Biochemist: How does a nanobody grip a helical surface where oily and aromatic side chains lie beside acidic ones? It has to cover the greasy parts without stranding charges away from water. Our target is a DUF2949 domain-containing protein from Cyanophyceae.

Target sequence: MPEPTHLIQFLTDELQVSSNSIALALQHCEQSPNLLPIVLWQYGLINLTELEQTFDWMAASTCVVSNLHYICPS

Starting nanobody: ELQLVESGGGLVQAGGSLTVSCAASGFGSDWELQGWSRQAPGKERELVAYISKKGIALYEDTVKGRFTISRDNAKNTLYLQMNSLKPEDTAMYYCARATDYTPNGMYWGQGTQVTVSG

Co-folded model of the target and the binder:
């Protein structure tokens, strides 16, 4: 998984998700910020297309070699 | 009729392993997300592991490295392999699936109980 700050940056920059929406969703994934996209979708703050784009971005980021602890998709 | 039916729960000793399954019927190929949530007695339902249509998996941090979500599209079945189980993993485990038919919501199964003793 990419770092939560990189995920948040993607959501704000590419999908135009507001900081308030992200803060709301983070309250509901306290210990697991990597679940943020699912929580955003459950609250109607992103749609299924945007959720899929987020998953695609996460897969591309985890396949770009970095020092982040994450699961490379296969 | 859309149905999700969980199975494979039971009693297991701490440190043990268990696989739960979720058979889906009535769902077409237009699903985007499926996974597992759990609810312990007196607690809110929490996300555990979810897998996208393209096979990208996300895990709750306390189960990461111990649980593996997988699917068999030919059988329309979702699996959760749970290893190194701890008493705090005790919960009712619910299968969930999101489709275009239920905007912003998930279809849930009835749940299967996993109890970790010891």
């Amino acid at each position: 998984m990419p770092e939560p700050t990189h995920l948040i940056q993607f959501l704000t920059d590419e999908l135009q998700v507001s900081s308030n929406s992200i803060a709301l969703a983070l309250q509901h994934c306290e210990q697991s910020p990597n679940l943020l996209p699912i929580v955003l979708w459950q609250y109607g703050l992103i749609n299924l297309t945007e959720l899929e784009q987020t998953f695609d971005w996460m897969a591309a980021s985890t396949c770009v070699v970095s020092n982040l602890h994450y699961i490379c998709p296969s | 009729e859309l149905q999700l039916v969980e199975s494979g729960g039971g009693l297991v000793q701490a440190g043990g392993s268990l696989t739960v399954s979720c058979a889906a019927s009535g769902f077409g190929s237009d699903w985007e997300l499926q996974g597992w949530s759990r609810q312990a007695p007196g607690k809110e339902r929490e996300l555990v592991a979810y897998i996208s249509k393209k096979g990208i998996a996300l895990y709750e941090d306390t189960v990461k490295g111990r649980f593996t979500i997988s699917r068999d599209n030919a059988k329309n079945t979702l699996y959760l392999q749970m290893n190194s189980l701890k008493p705090e993993d005790t919960a009712m485990y619910y299968c969930a699936r999101a489709t275009d038919y239920t905007p912003n919501g998930m279809y849930w199964g009835q749940g299967t109980q996993v109890t970790v003793s010891g």

Structural biologist: The structures and binding effects are all computed, with no experimental test. Numbering is sequential along each chain, not by an antibody scheme. Each variant is built on the best design so far and compared with it.

Biochemist: In the binder, S52 rests against target F55, and G105 grazes target W41. How do S52E and G105D alter recognition?

Structural biologist: Predicted recognition is about the same. Both acids keep those contacts, though binder K54 stops packing against target D56.

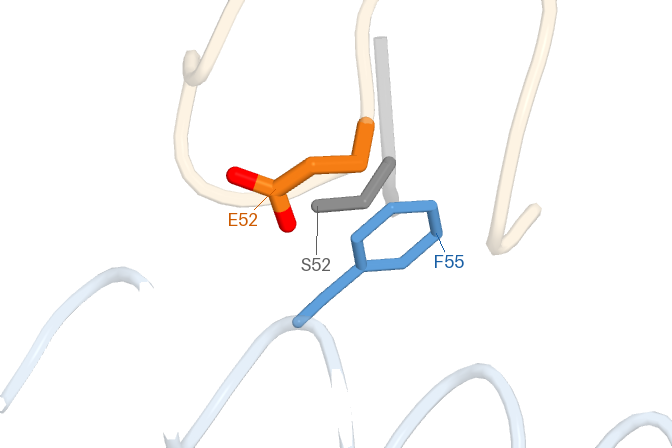
S52E beside target F55, with the old side chain gray, the new one orange and target residues blue. In every panel, a dashed line is a polar contact in that particular model; the text follows the consensus of the predictions, so the two can differ.

Biochemist: Binder Y59 makes a backbone hydrogen bond to target N34. Say we combine Y59F with G105A. Gain, loss, or no real change?

Structural biologist: No real change is predicted. F59 loses that bond and A105 still grazes target W41. A new hydrogen bond from binder E60 to target S32 may compensate.

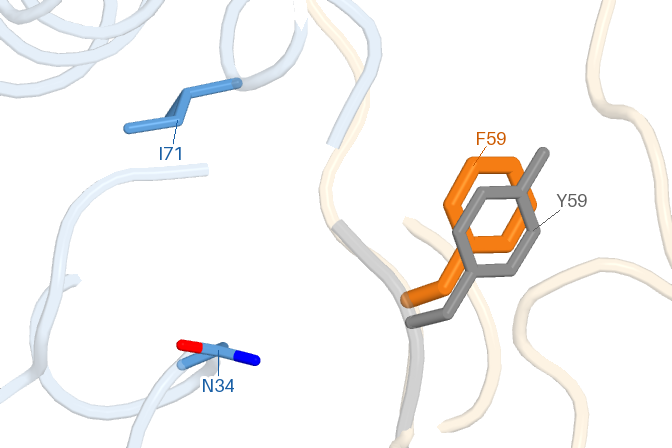
Y59F with target N34 and I71.

Biochemist: Binder L58 contacts target M1, I38, F55 and M58. What happens to binding with L58I?

Structural biologist: It is expected to stay put. Isoleucine keeps target I38 and F55 and trades the methionines for L35, apparently an even hydrophobic exchange.

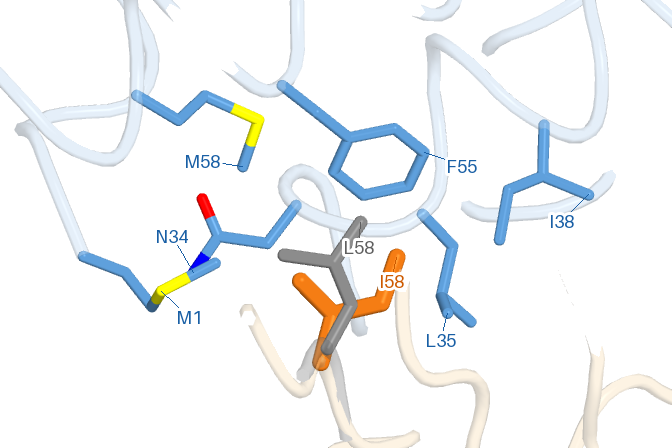
L58I among target M1, L35, I38, F55 and M58.

Biochemist: Binder Y50, in CDR2, lies against target I38. How does Y50N affect recognition?

Structural biologist: Predicted recognition worsens, and the binder cannot be placed reliably. A small polar amide probably cannot replace the ring's cover over I38.

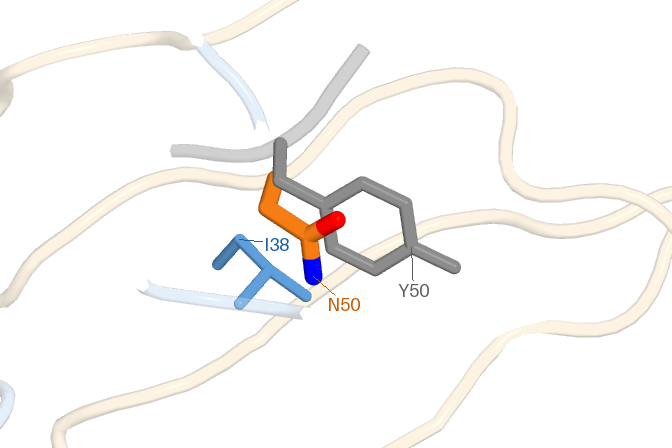
Y50N with target I38.

Biochemist: Binder I56, also in CDR2, touches target F55 and A59. Any gain or loss from I56V?

Structural biologist: Essentially neither, as modelled. Valine reaches both residues, so the extra methyl group seems dispensable.

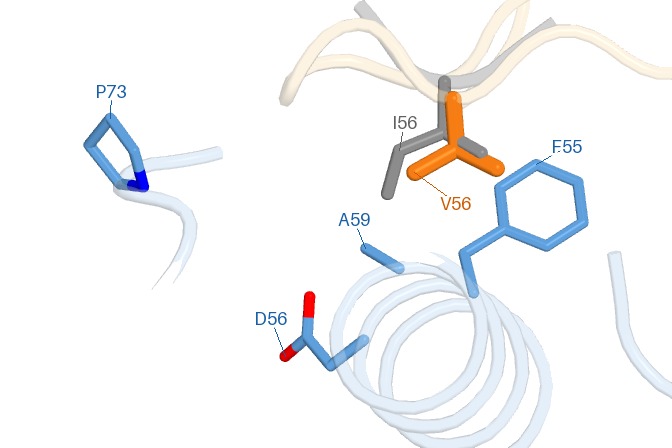
I56V near target F55 and A59.

Biochemist: In CDR3, binder A98 sits against target W41. What happens in the A98F variant?

Structural biologist: Predicted binding goes down, with no dependable arrangement of the complex. There may be too little room for a ring here.

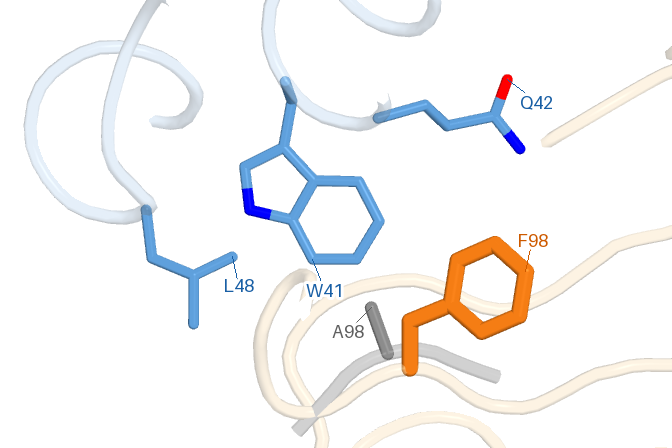
A98F with target W41, Q42 and L48.

Biochemist: In CDR1, binder E32 touches target L48, close to the like charge of target E52. How does E32R alter recognition?

Structural biologist: Computed recognition hardly moves. Arginine keeps L48 and forms a salt bridge with E52, but binder L33 loses target I38, and binder Y59 loses its backbone bond. Those losses may cancel the benefit.

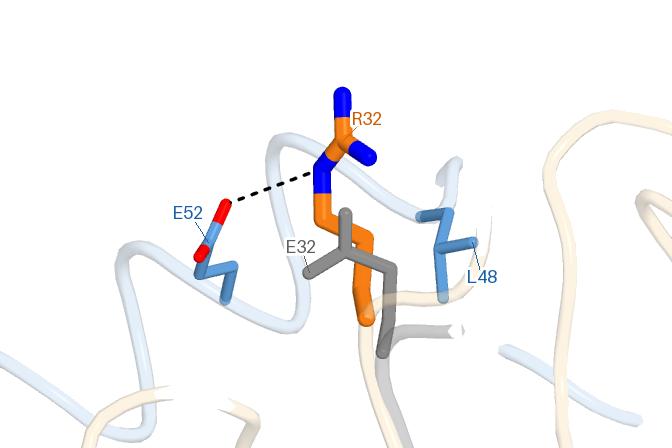
E32R beside target L48 and E52.

Biochemist: Say we make I56Y, replacing the isoleucine on target F55 and A59. Gain or loss?

Structural biologist: A predicted gain, making this the best design so far. Tyrosine contacts target M1, M58 and A59, so its longer, flat side chain plausibly covers surface farther along the helix.

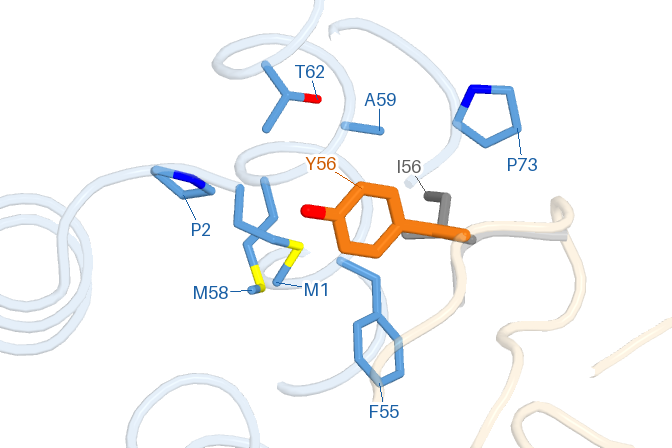
I56Y among target M1, F55, M58 and A59.

Biochemist: From there, what happens if Y56N replaces that ring and D100E lengthens a binder residue that skims target L48?

Structural biologist: Binding is expected to fall. N56 touches target F55 and A59 and hydrogen-bonds to target D56, while E100 remains peripheral. The bond may not repay the lost ring, though the changes aren't separated.

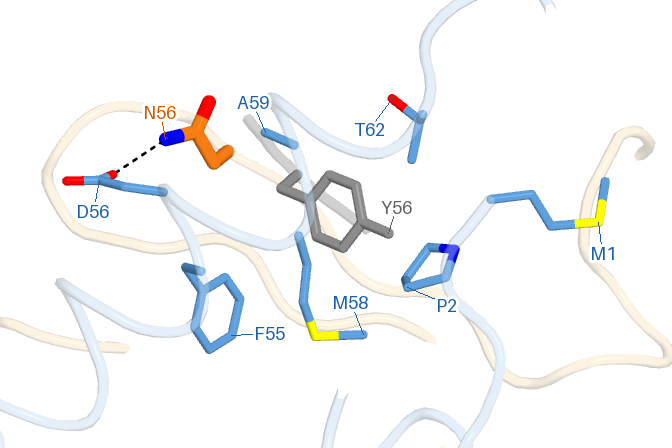
Y56N with target F55, D56, M58 and A59.

Biochemist: Back to binder E32 on target L48, and binder G105 at the edge of target W41. How do E32Y and G105V affect recognition?

Structural biologist: It is about unchanged in the prediction. Both keep their contacts, and removing the repulsion with target E52 brings no evident benefit.

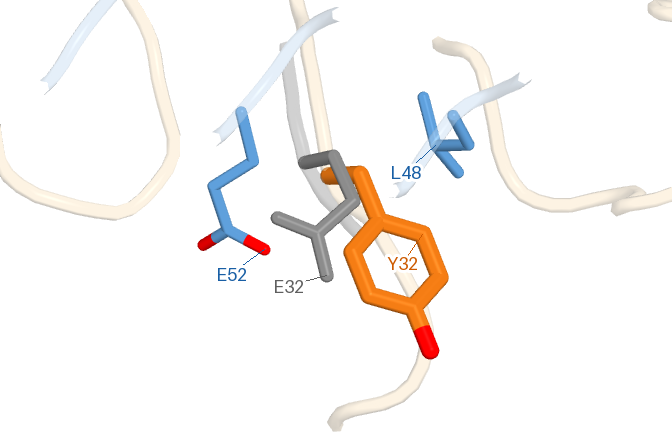
E32Y beside target L48 and E52.

Biochemist: Binder M106, in CDR3, leans on target W41. Is M106F a gain, a loss, or neither?

Structural biologist: A computed gain, carried forward alongside Y56. Phenylalanine keeps W41 and adds target I38 and Q42, probably because a rigid ring fills this patch better than a flexible chain.

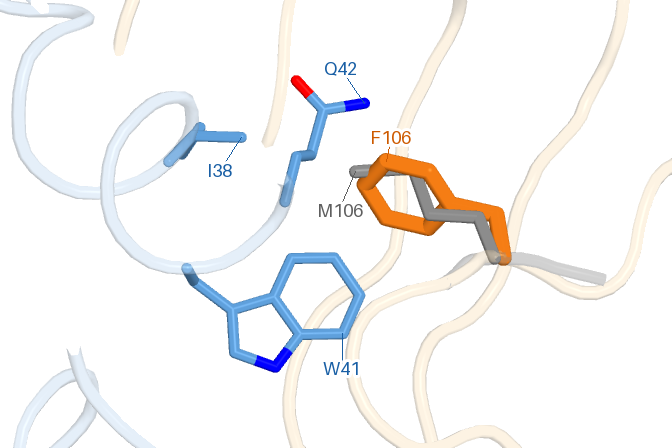
M106F with target I38, W41 and Q42.

Biochemist: Binder Y50 covers target I38, and binder Y56 now covers target M58 and A59. What happens with Y50G plus Y56E?

Structural biologist: Predicted binding drops sharply, and no trustworthy placement emerges. Removing both rings probably costs too much nonpolar contact, but I can't apportion the loss.

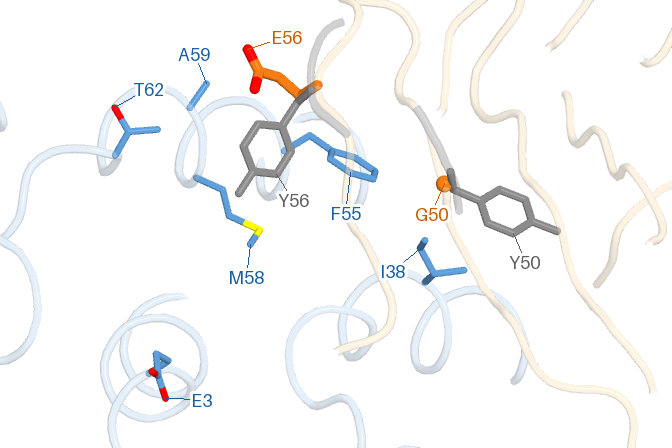
Y56E and Y50G with target I38, F55, M58 and A59.

Biochemist: How does recognition respond to Y56I with Y59Q, changing the ring on target M58 and A59 and the residue bonded to target N34?

Structural biologist: It is predicted to worsen. I56 returns to target F55 and A59, and Q59 keeps the backbone bond. Undoing the earlier tyrosine gain is the likely cause, although Q59 may contribute.

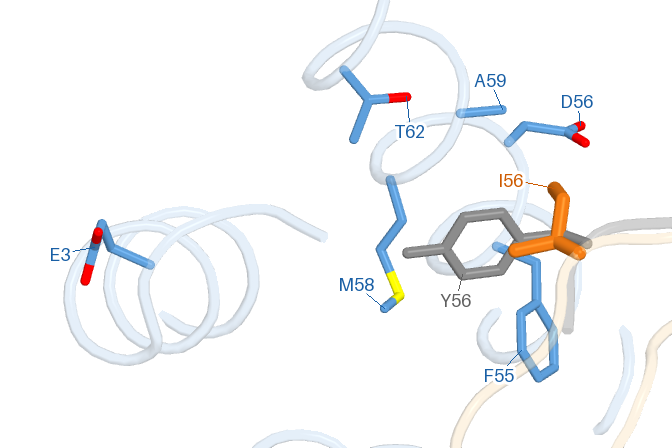
Y56I near target F55, M58 and A59.

Biochemist: Binder L33 sits on target I38 and F55. Say we enlarge both it and Y56, with L33F and Y56W. Gain or loss?

Structural biologist: A large predicted loss. F33 leaves I38 and meets target L48, L51, E52 and F55, while W56 keeps only target A59. Either ring may fit poorly, so aromatic bulk alone seems insufficient.

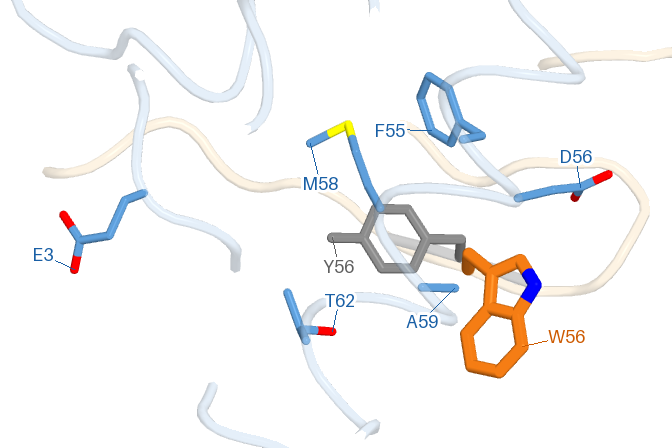
Y56W near target F55, M58 and A59.

Biochemist: What happens with Y56P and Y59W, starting again from the contacts with target M58, A59 and N34?

Structural biologist: Modelled binding falls steeply. P56 touches target F55 and A59, and W59 loses the backbone bond. Binder D61 also swaps its bond to target S32 for one to N34. Proline may distort CDR2, but tryptophan could share the blame.

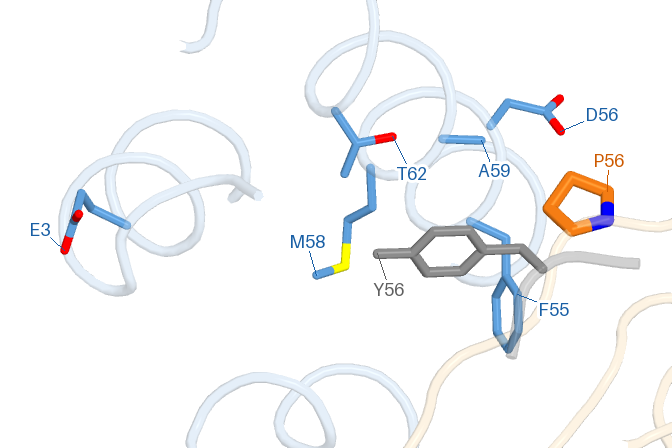
Y56P near target F55, M58 and A59.

Biochemist: How is recognition altered by Y56N with G105V, at the positions facing target M58 and A59 and grazing target W41?

Structural biologist: Predicted recognition worsens. The binder shifts, N56 hydrogen-bonds to target D56 and touches A59, and binder K54 loses its salt bridge to D56. G105V was tolerated in another pairing, so suspicion falls on losing the tyrosine.

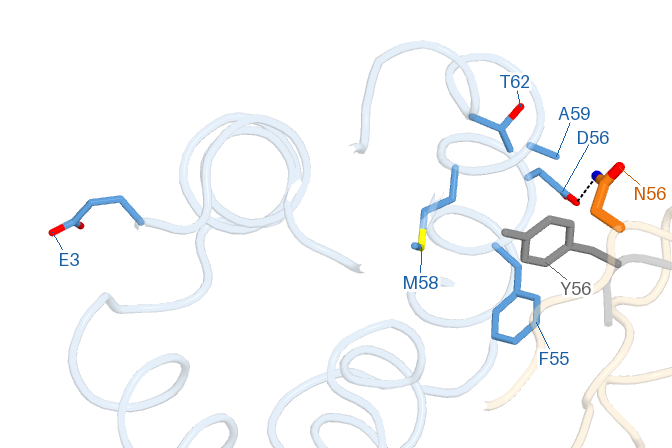
Y56N with target D56, M58 and A59.

Biochemist: Binder S52 touches target F55, and binder L58 now touches target I38 and F55. Say we introduce S52D and L58I. Gain or loss?

Structural biologist: A predicted gain, and both join the best design so far. I58 adds target L35, while D52 stays on F55 despite the nearby negative charge of target D56. L58I alone was neutral on the starting design, so the contacts don't fully explain this.

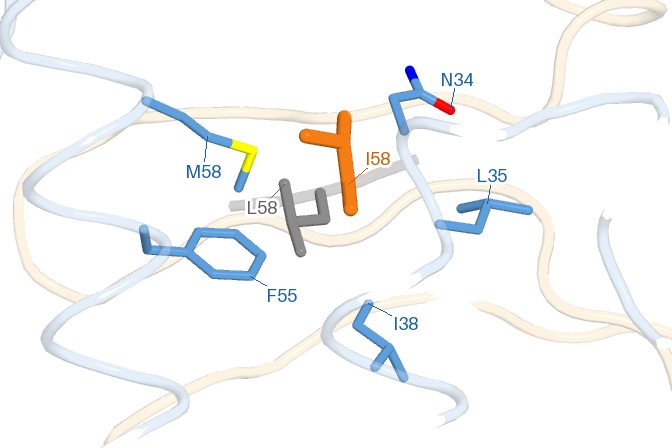
L58I among target L35, I38 and F55.

Biochemist: Binder N104 hydrogen-bonds to the backbone of target W41, a residue binder G105 only brushes. What happens with N104G and G105V?

Structural biologist: Binding is expected to hold steady, so neither is kept. G104 merely skims target W41 and Q42, and V105 stays marginal, suggesting that bond matters little.

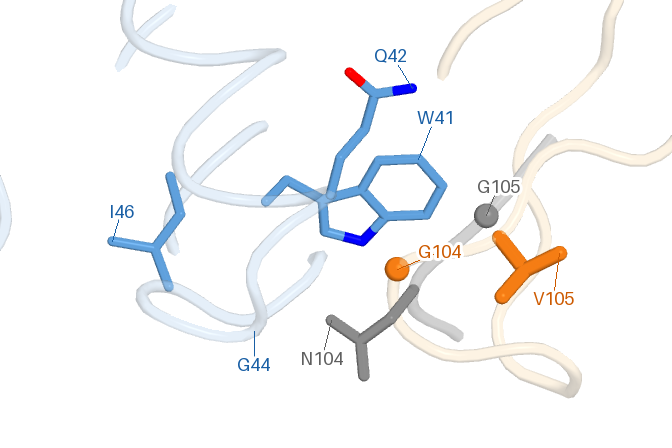
N104G and G105V with target W41, Q42, G44 and I46.

Biochemist: Binder K54 forms a salt bridge with target D56 and lies against target Y70. How does K54N alter recognition?

Structural biologist: Predicted recognition becomes far worse, with no reliable docking. Asparagine lacks lysine's reach and positive charge, which may matter especially with binder D52 close to target D56.

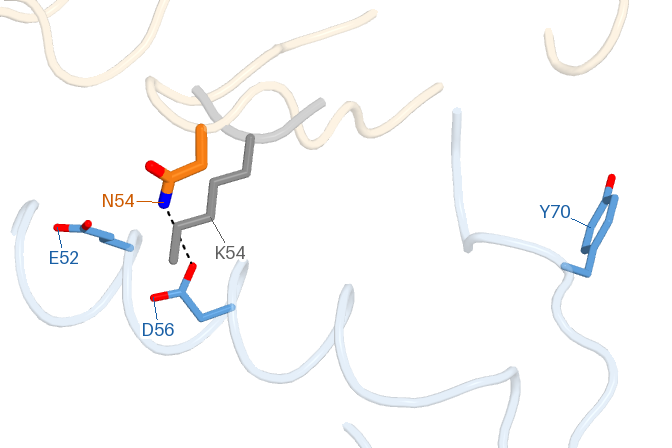
K54N with target E52, D56 and Y70.

Biochemist: Which design comes out best overall?

Structural biologist: The one carrying S52D, I56Y, L58I and M106F. It is predicted to bind far better than the start, with moderate confidence in its modelled interface.

Final sequence: ELQLVESGGGLVQAGGSLTVSCAASGFGSDWELQGWSRQAPGKERELVAYIDKKGYAIYEDTVKGRFTISRDNAKNTLYLQMNSLKPEDTAMYYCARATDYTPNGFYWGQGTQVTVSG

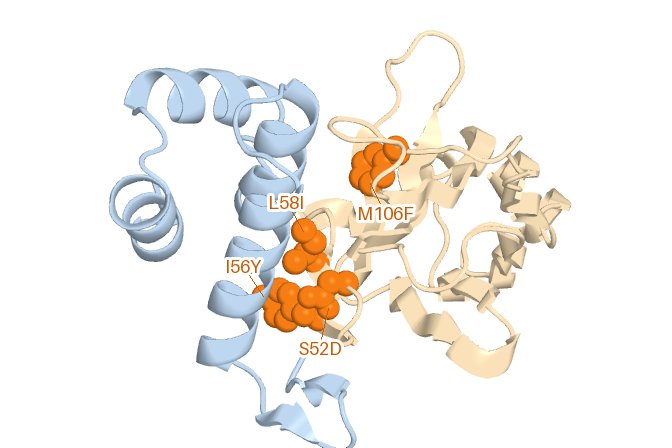
The final complex, with the target pale blue, the binder pale orange and side chains that differ from the start as orange spheres.

Biochemist: So what does this target want from a binder?

Structural biologist: The predictions favor well-fitted hydrophobic cover over target L35, I38 and F55, supplied by binder L33, L47, Y50 and I58. Around that, they favor tyrosine at binder position 56, against target M58 and A59, and phenylalanine at 106, against target I38, W41 and Q42. They also favor keeping binder A98 small and binder K54 available to pair with target D56. Binder D52 has support only together with I58.

They argue against replacing the binder's rings at 50 and 56 with small or polar residues, or enlarging 33 and 56 together. Binder positions 32, 104 and 105 look tolerant, and a new hydrogen bond or salt bridge is no assurance of better predicted binding when packing is lost elsewhere.